The starting design is a 65-residue helical minibinder that rests its second and third helices against the target, a VRR-NUC domain-containing protein. None of the binders here has been made or tested, so all structures and binding effects are predictions.

Target sequence: MSEKSIVTKVLRYLKTVPGCFCWKEHGGMYGTAGIPDIIACVNGRFIAFEVKTPSGKTTKLQEATIRKILNAGGVAAVVHSVDEVKVIFEKHGLS

Starting binder: MSKEEKEFLRDAEELVELYKEFGLEDHADVVEMMIASVLGKNSPEAIEVYLKSIKSQKKRLKELS

The predicted pose of the binder on its target:
């Protein structure tokens, strides 16, 4: 399954979550800066997911960006499937 | 530039400077990511969501000082 297919499925799931506003970031300049593929907001929390295939690798910049979001009180992770996003949302009480 | 975009950018830039003043660089960097997203997406709905987040963060920061 491609990253694009996973991104599409994640966005579809997020649109079902009450109070969740979400969108896909463009990957060009923002991807170079390490901005995650999917941005969302639920109850004022900044939420971001970097989507990778199971064999995909994260860059050091992507890892640093995720750490910054977590340190700032947001929710961020590398995910390989919609199921991982669901687990994270359950963990944080967002779904 | 819309009124909502101007308000967001003004408030977000102020919040970046406040976070830097408090030594909260990671928080400032996240606000910079929001600014980049607004400039790239230019969606009224995204701007409204980010504005609510910015105002909430300013309120919490004032309560801590």
């Amino acid at each position: 399954m491609s990253e694009k297919s996973i991104v599409t499925k994640v966005l579809r799931y997020l649109k079902t979550v009450p109070g969740c506003f979400c969108w896909k970031e463009h990957g060009g300049m923002y991807g170079t800066a390490g901005i995650p593929d999917i941005i969302a907001c639920v109850n004022g929390r900044f939420i971001a997911f970097e989507v990778k295939t199971p064999s995909g690798k994260t860059t050091k910049l992507q890892e640093a960006t995720i750490r910054k979001i977590l340190n700032a009180g947001g929710v961020a992770a590398v995910v390989h499937s919609v199921d991982e996003v669901k687990v994270i949302f359950e963990k944080h009480g967002l779904s | 530039m819309s009124k909502e975009e101007k308000e967001f950018l003004r408030d977000a830039e102020e919040l970046v400077e406040l976070y830097k003043e408090f030594g909260l660089e990671d928080h400032a960097d996240v606000v910079e990511m929001m600014i980049a997203s607004v400039l790239g997406k230019n969606s009224p709905e995204a701007i409204e969501v980010y504005l609510k987040s910015i105002k909430s963060q300013k309120k919490r920061l004032k309560e801590l000082s």

Along binder helix 2, D26 hydrogen-bonds to target N71, H27 touches target A72, and D29 forms a salt bridge with target K68. V30, M33 and M34 together cover target F46, T65, I69 and A72, while S37 hydrogen-bonds to target E25. Binder K41 and the helix 3 residues A46 and Y50 gather around target W23, and V49 meets target F21 and C41. Each variant is built from and compared with the parent sequence, meaning the best design so far.

We evaluate K41→R, Y50→F and S53→G together, and this binder is predicted to bind far more strongly than the starting design. R41 keeps the contact with target W23. F50, lacking tyrosine's hydroxyl, retains target W23 and F46 and adds C41, while G53 gives up a glancing contact with target G44. The pose shifts, and binder M33 gains target F46. A wholly nonpolar ring plausibly suits this hydrophobic patch, though this variant alone cannot divide the credit. It becomes the parent sequence.

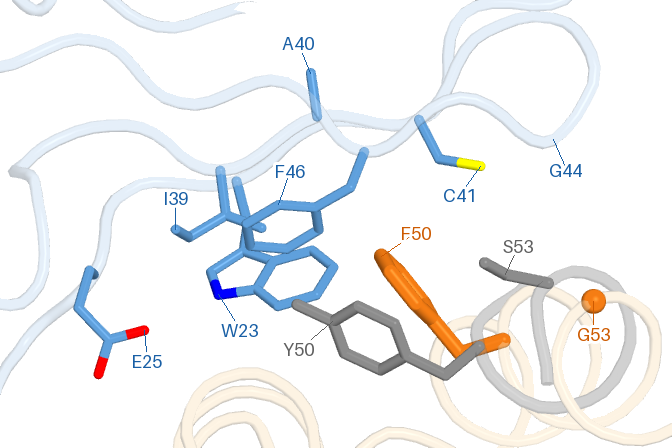
Y50→F and S53→G near target W23, C41, G44 and F46, with old side chains in gray, new ones in orange and target residues in blue. Here and below, any dashes link polar atoms that lie close in one sampled model; the discussion ignores those that don't recur across predictions.

Carrying F50→V, the binder is expected to bind far worse than the parent sequence. Phenylalanine spans target W23, C41 and F46, whereas valine only grazes W23 and is probably too short to fill the space. A new hydrogen bond from binder S37 to target W23 does not compensate.

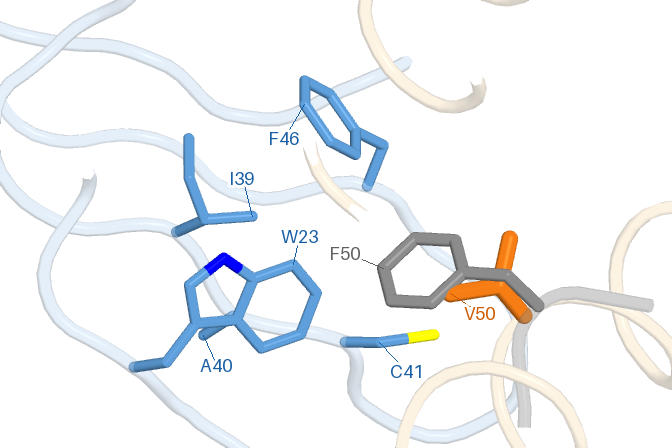
F50→V beside target W23, C41 and F46.

For the D26→W, M33→Y and E45→V variant, predicted affinity declines sharply. In the parent sequence, D26 hydrogen-bonds to target N71, M33 lies among target I35, F46, T65 and I69, and E45 touches target F21. The larger rings may crowd the interface, but the variant cannot be placed reliably, so its contacts are unknown.

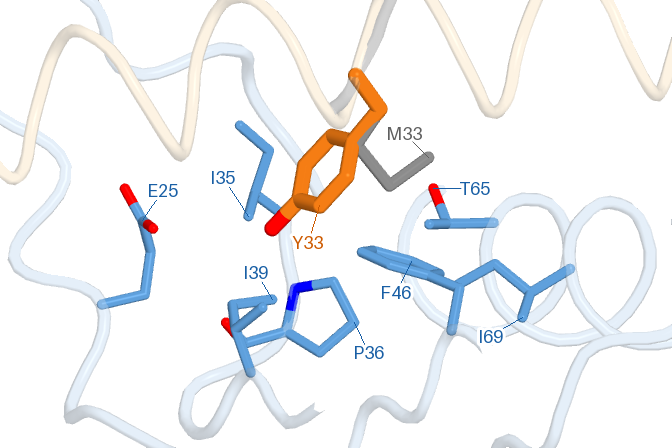
M33→Y, laid onto the parent sequence's pose, near target I35, F46, T65 and I69.

Once H27→L, M33→L and A46→W are introduced, the modelled binder holds the target much more loosely. No dependable pose emerges. A46 normally sits against target F21 and W23, where tryptophan may not fit, although either leucine could also be responsible.

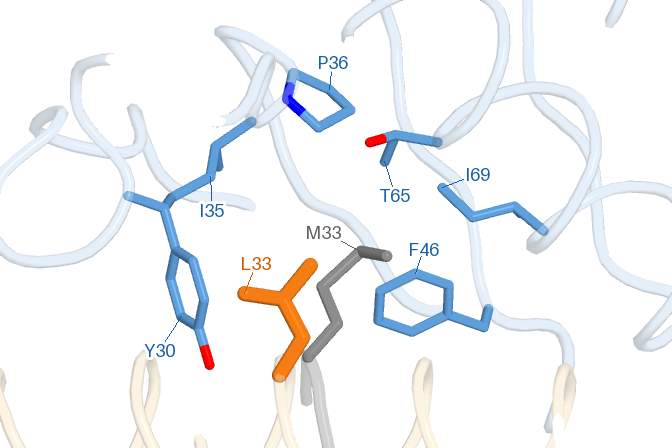
M33→L near target I35, F46, T65 and I69.

In predicted binding, the H27→I, A36→K and R41→K variant is severely impaired. It alters the residues touching target A72 and W23 and adds a charge near target Y30 and I35. Its position on the target is too uncertain to show which mutation matters.

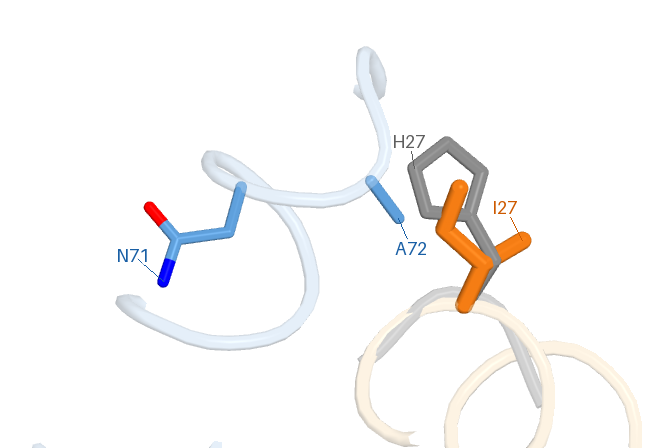
H27→I beside target N71 and A72.

In the presence of A36→K alone, computed binding appears diminished. Alanine just brushes target Y30 and I35, whereas lysine rests against Y30. The closer contact does not explain the loss, though confining a flexible, charged side chain may cost more than it returns.

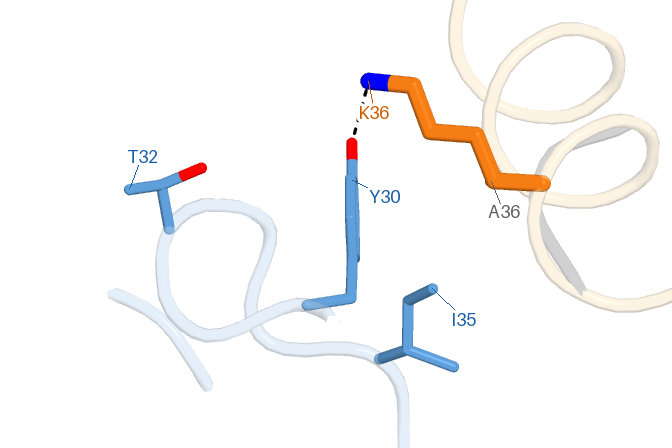
A36→K near target Y30, T32 and I35.

We evaluate D26→P, R41→M and A46→L, and this binder is predicted to bind far more weakly than the parent sequence. It has no trustworthy pose. Proline cannot reproduce aspartate's hydrogen bond to target N71 and may disturb the helix, while the other mutations change two neighbors of target W23.

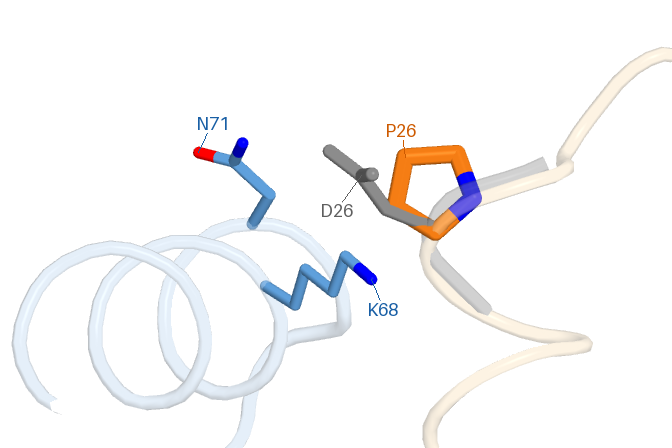
D26→P beside target K68 and N71.

Carrying D26→T, D29→S and F50→W, the binder is expected to bind much worse. Both acidic partners of target K68 disappear, and a larger ring must fit against target W23, C41 and F46. Either could hurt, but the complex is too poorly defined to tell.

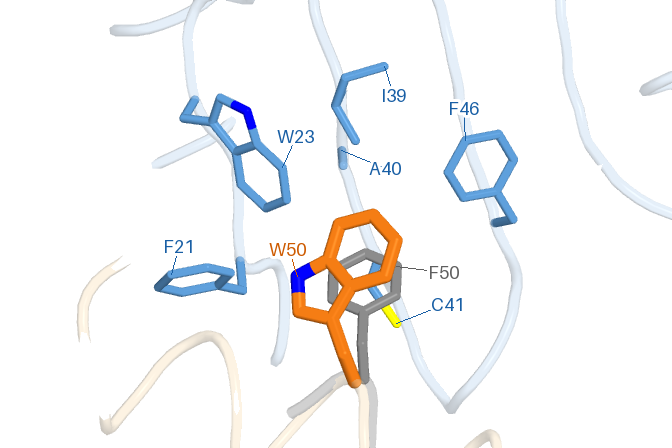
F50→W, laid onto the parent sequence's pose, near target W23, C41 and F46.

For the E5→Q variant, predicted affinity improves. Position 5 lies in binder helix 1 and makes no lasting contact with the target before or after losing its negative charge, so the contacts do not explain the gain. Q5 joins the parent sequence.

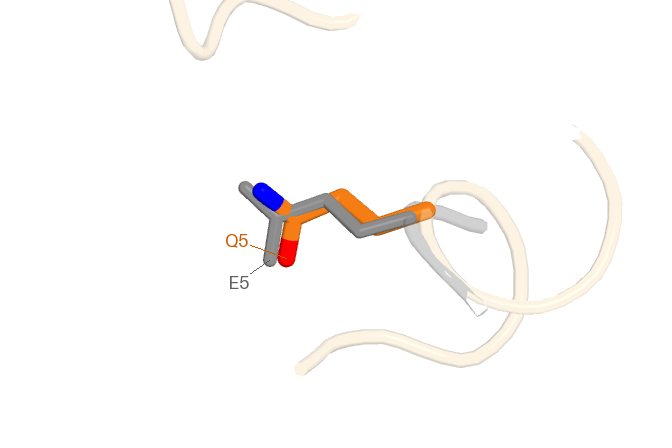
E5→Q, with no target residue close enough to be drawn.

Once R41→E, F50→Y and L51→R are introduced, the modelled binder holds the target far more loosely. The mutations reverse a charge beside target W23, restore the hydroxyl at position 50, and put a charge in place of a leucine that has no stable target contact. Without a reliable pose, the cause stays open.

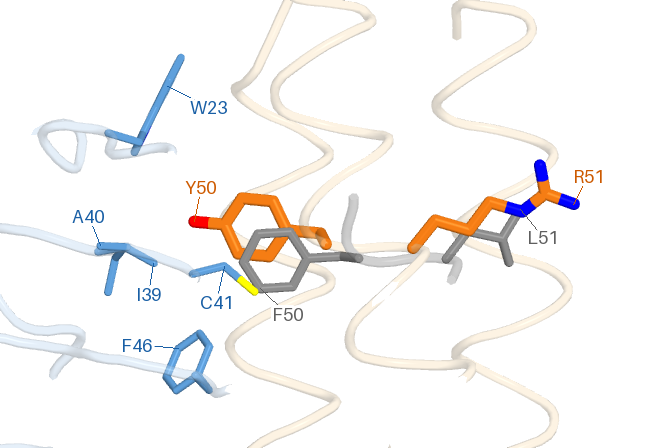
F50→Y and L51→R, with target W23, C41 and F46.

In predicted binding, the D11→E, S37→I and S56→A variant is improved. Position 37 trades its hydrogen bond to target E25 for nonpolar contact with target W23, I35 and I39. Positions 11 and 56 make no persistent target contact in either form. Covering hydrophobic surface with isoleucine is a plausible explanation, although that mutation is not isolated. All three enter the parent sequence.

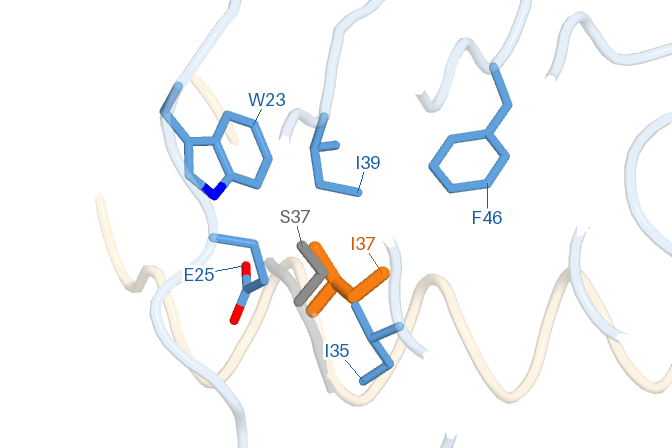
S37→I among target W23, E25, I35 and I39.

In the presence of M34→H, computed binding appears greatly diminished. Histidine still touches target F46, but binder F50 loses its contact with target C41. A rigid, polar ring probably fits this spot less well than flexible methionine and unsettles the neighboring packing.

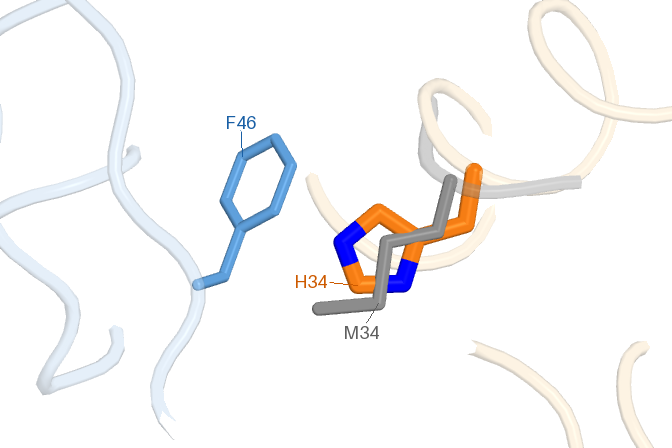
M34→H beside target F46.

We evaluate F50→Y alone, and this binder is predicted to bind far more weakly than the parent sequence. Tyrosine keeps target W23, C41 and F46 and even adds a hydrogen bond to the backbone of target A40, but binder M33 loses target I69. Burying a hydroxyl means stripping away its water, and the new bond may not repay that cost or the altered packing. This supports a role for Y50→F in the first variant's gain.

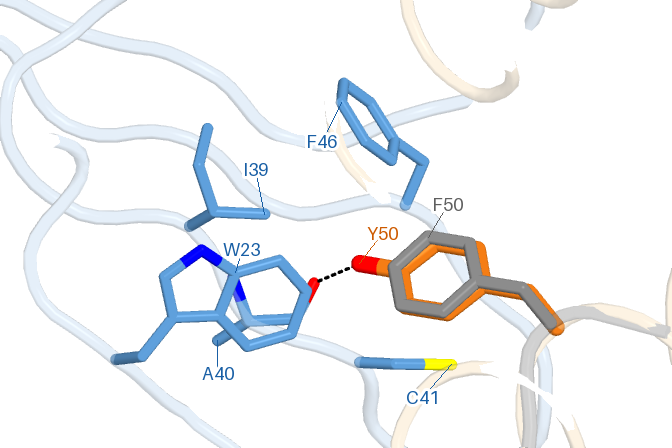
F50→Y near target W23, A40, C41 and F46.

Carrying H27→E, R41→Y and F50→I, the binder is expected to bind far worse. Its placement is uncertain. Isoleucine, like valine, may be a poor substitute for a flat ring at position 50, but the mutations facing target A72 and W23 could contribute too.

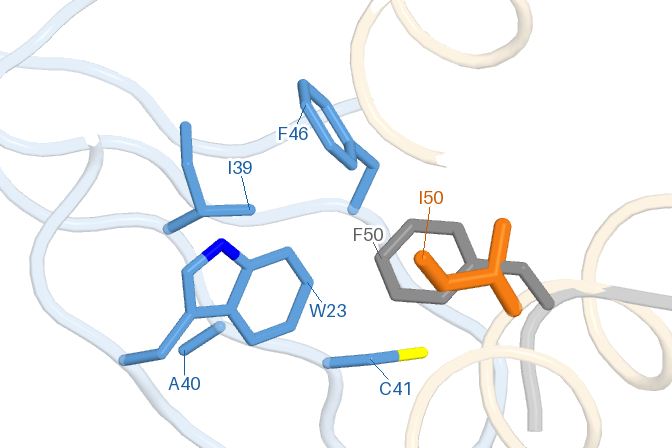
F50→I beside target W23, C41 and F46.

For the D26→N, M33→F and F50→N variant, predicted affinity falls steeply. No clear binding arrangement remains. Possible causes are the lost charge near target K68, a rigid ring facing target T65 and I69, and a small polar amide where phenylalanine covers the hydrophobic patch in the parent sequence.

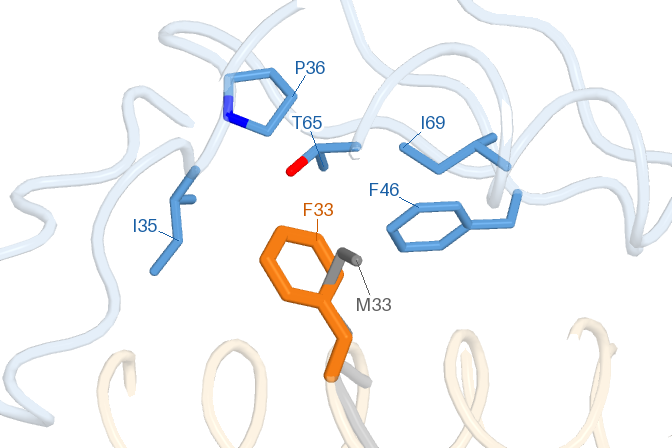
M33→F near target F46, T65 and I69.

Once H27→T, R41→V and A46→M are introduced, the modelled binder holds the target much more loosely. Valine may be too short to reach target W23, and methionine too large for alanine's place against target F21 and W23. There is no credible pose in which to check either idea.

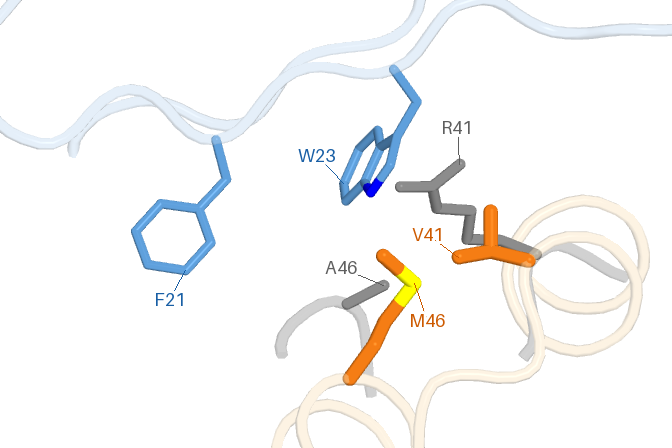
A46→M and R41→V beside target F21 and W23.

In predicted binding, the I37→S, R41→E and A46→P variant is strongly impaired. S37 regains the hydrogen bond to target E25 and still touches W23, but loses target I35 and I39. E41 and P46 both contact target W23, though P46 loses target F21. Reduced nonpolar coverage, the charge reversal and a proline in helix 3 may all contribute.

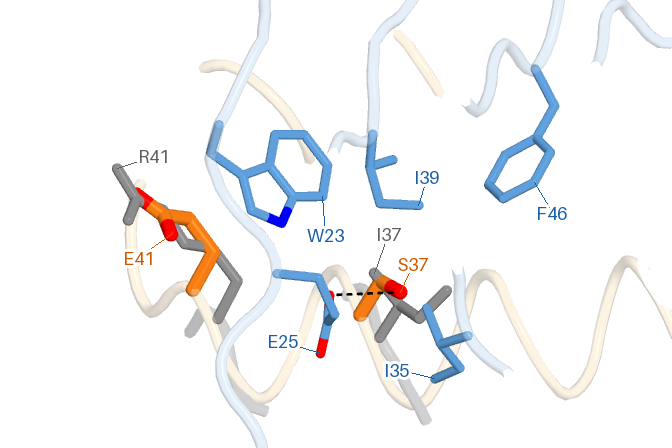
I37→S and R41→E near target W23, E25, I35 and I39.

In the presence of D29→Q, I37→Y and R41→I, computed binding appears much diminished. Glutamine cannot form the salt bridge with target K68, and tyrosine may be too bulky for the space among target W23, I35 and I39. These remain guesses because the complex is not reliably modelled.

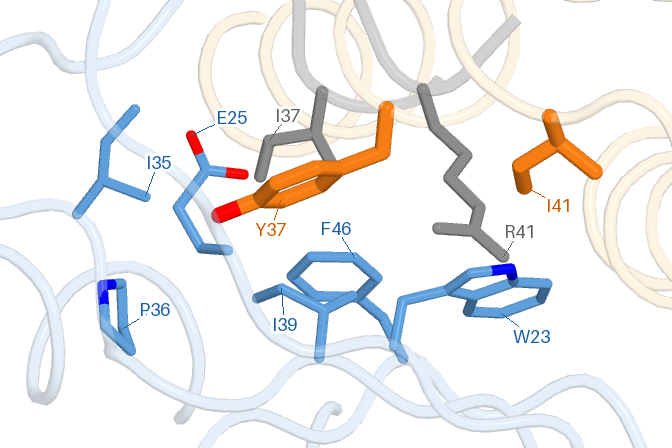
I37→Y and R41→I near target W23, I35 and I39.

We evaluate H27→Q, I37→R and R41→E, and this binder is predicted to bind far more weakly than the parent sequence. Q27 and E41 keep their contacts with target A72 and W23, respectively. R37 forms a salt bridge with target E25 and retains target I35, but loses W23 and I39. The ion pair seems insufficient to offset the lost packing or the accompanying mutations.

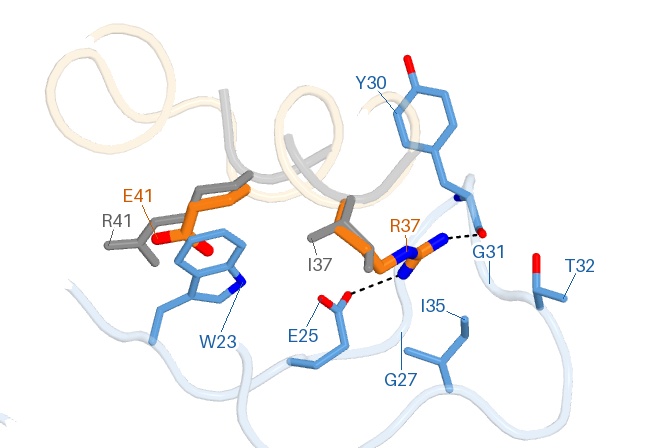
I37→R and R41→E near target W23, E25 and I35.

The best design overall carries E5→Q, D11→E, S37→I, K41→R, Y50→F, S53→G and S56→A. It is predicted to bind far better than the starting design, and its interface is modelled with confidence.

Final binder: MSKEQKEFLREAEELVELYKEFGLEDHADVVEMMIAIVLGRNSPEAIEVFLKGIKAQKKRLKELS

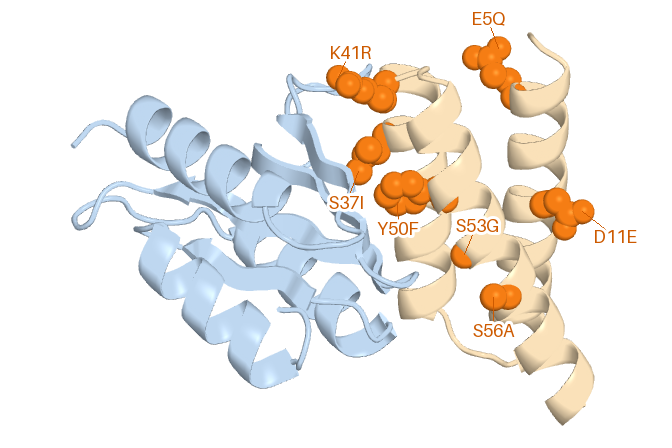
The whole final complex, with the target in pale blue, the binder in pale orange and side chains that differ from the start as orange spheres.

The predictions favor a binder that covers the target's hydrophobic surface around W23 and F46 with closely fitting nonpolar side chains. The clearest preferences come from single mutations: phenylalanine over valine or tyrosine at binder position 50, methionine over histidine at 34, and alanine over lysine at 36. Isoleucine at 37, reaching target W23, I35 and I39, also looks favorable, as do flexible M33, small A46 and R41 beside target W23, though that evidence comes only from combined mutations.

Binder V30 and V49 add nonpolar contacts but are never varied. At the edges, the best design keeps acidic D26 and D29 near target K68, H27 against target A72 and E45 against target F21, none of them examined alone. The predictions argue against replacing several of these interface residues at once, and against giving up nonpolar fit in the center for an extra hydrogen bond or salt bridge.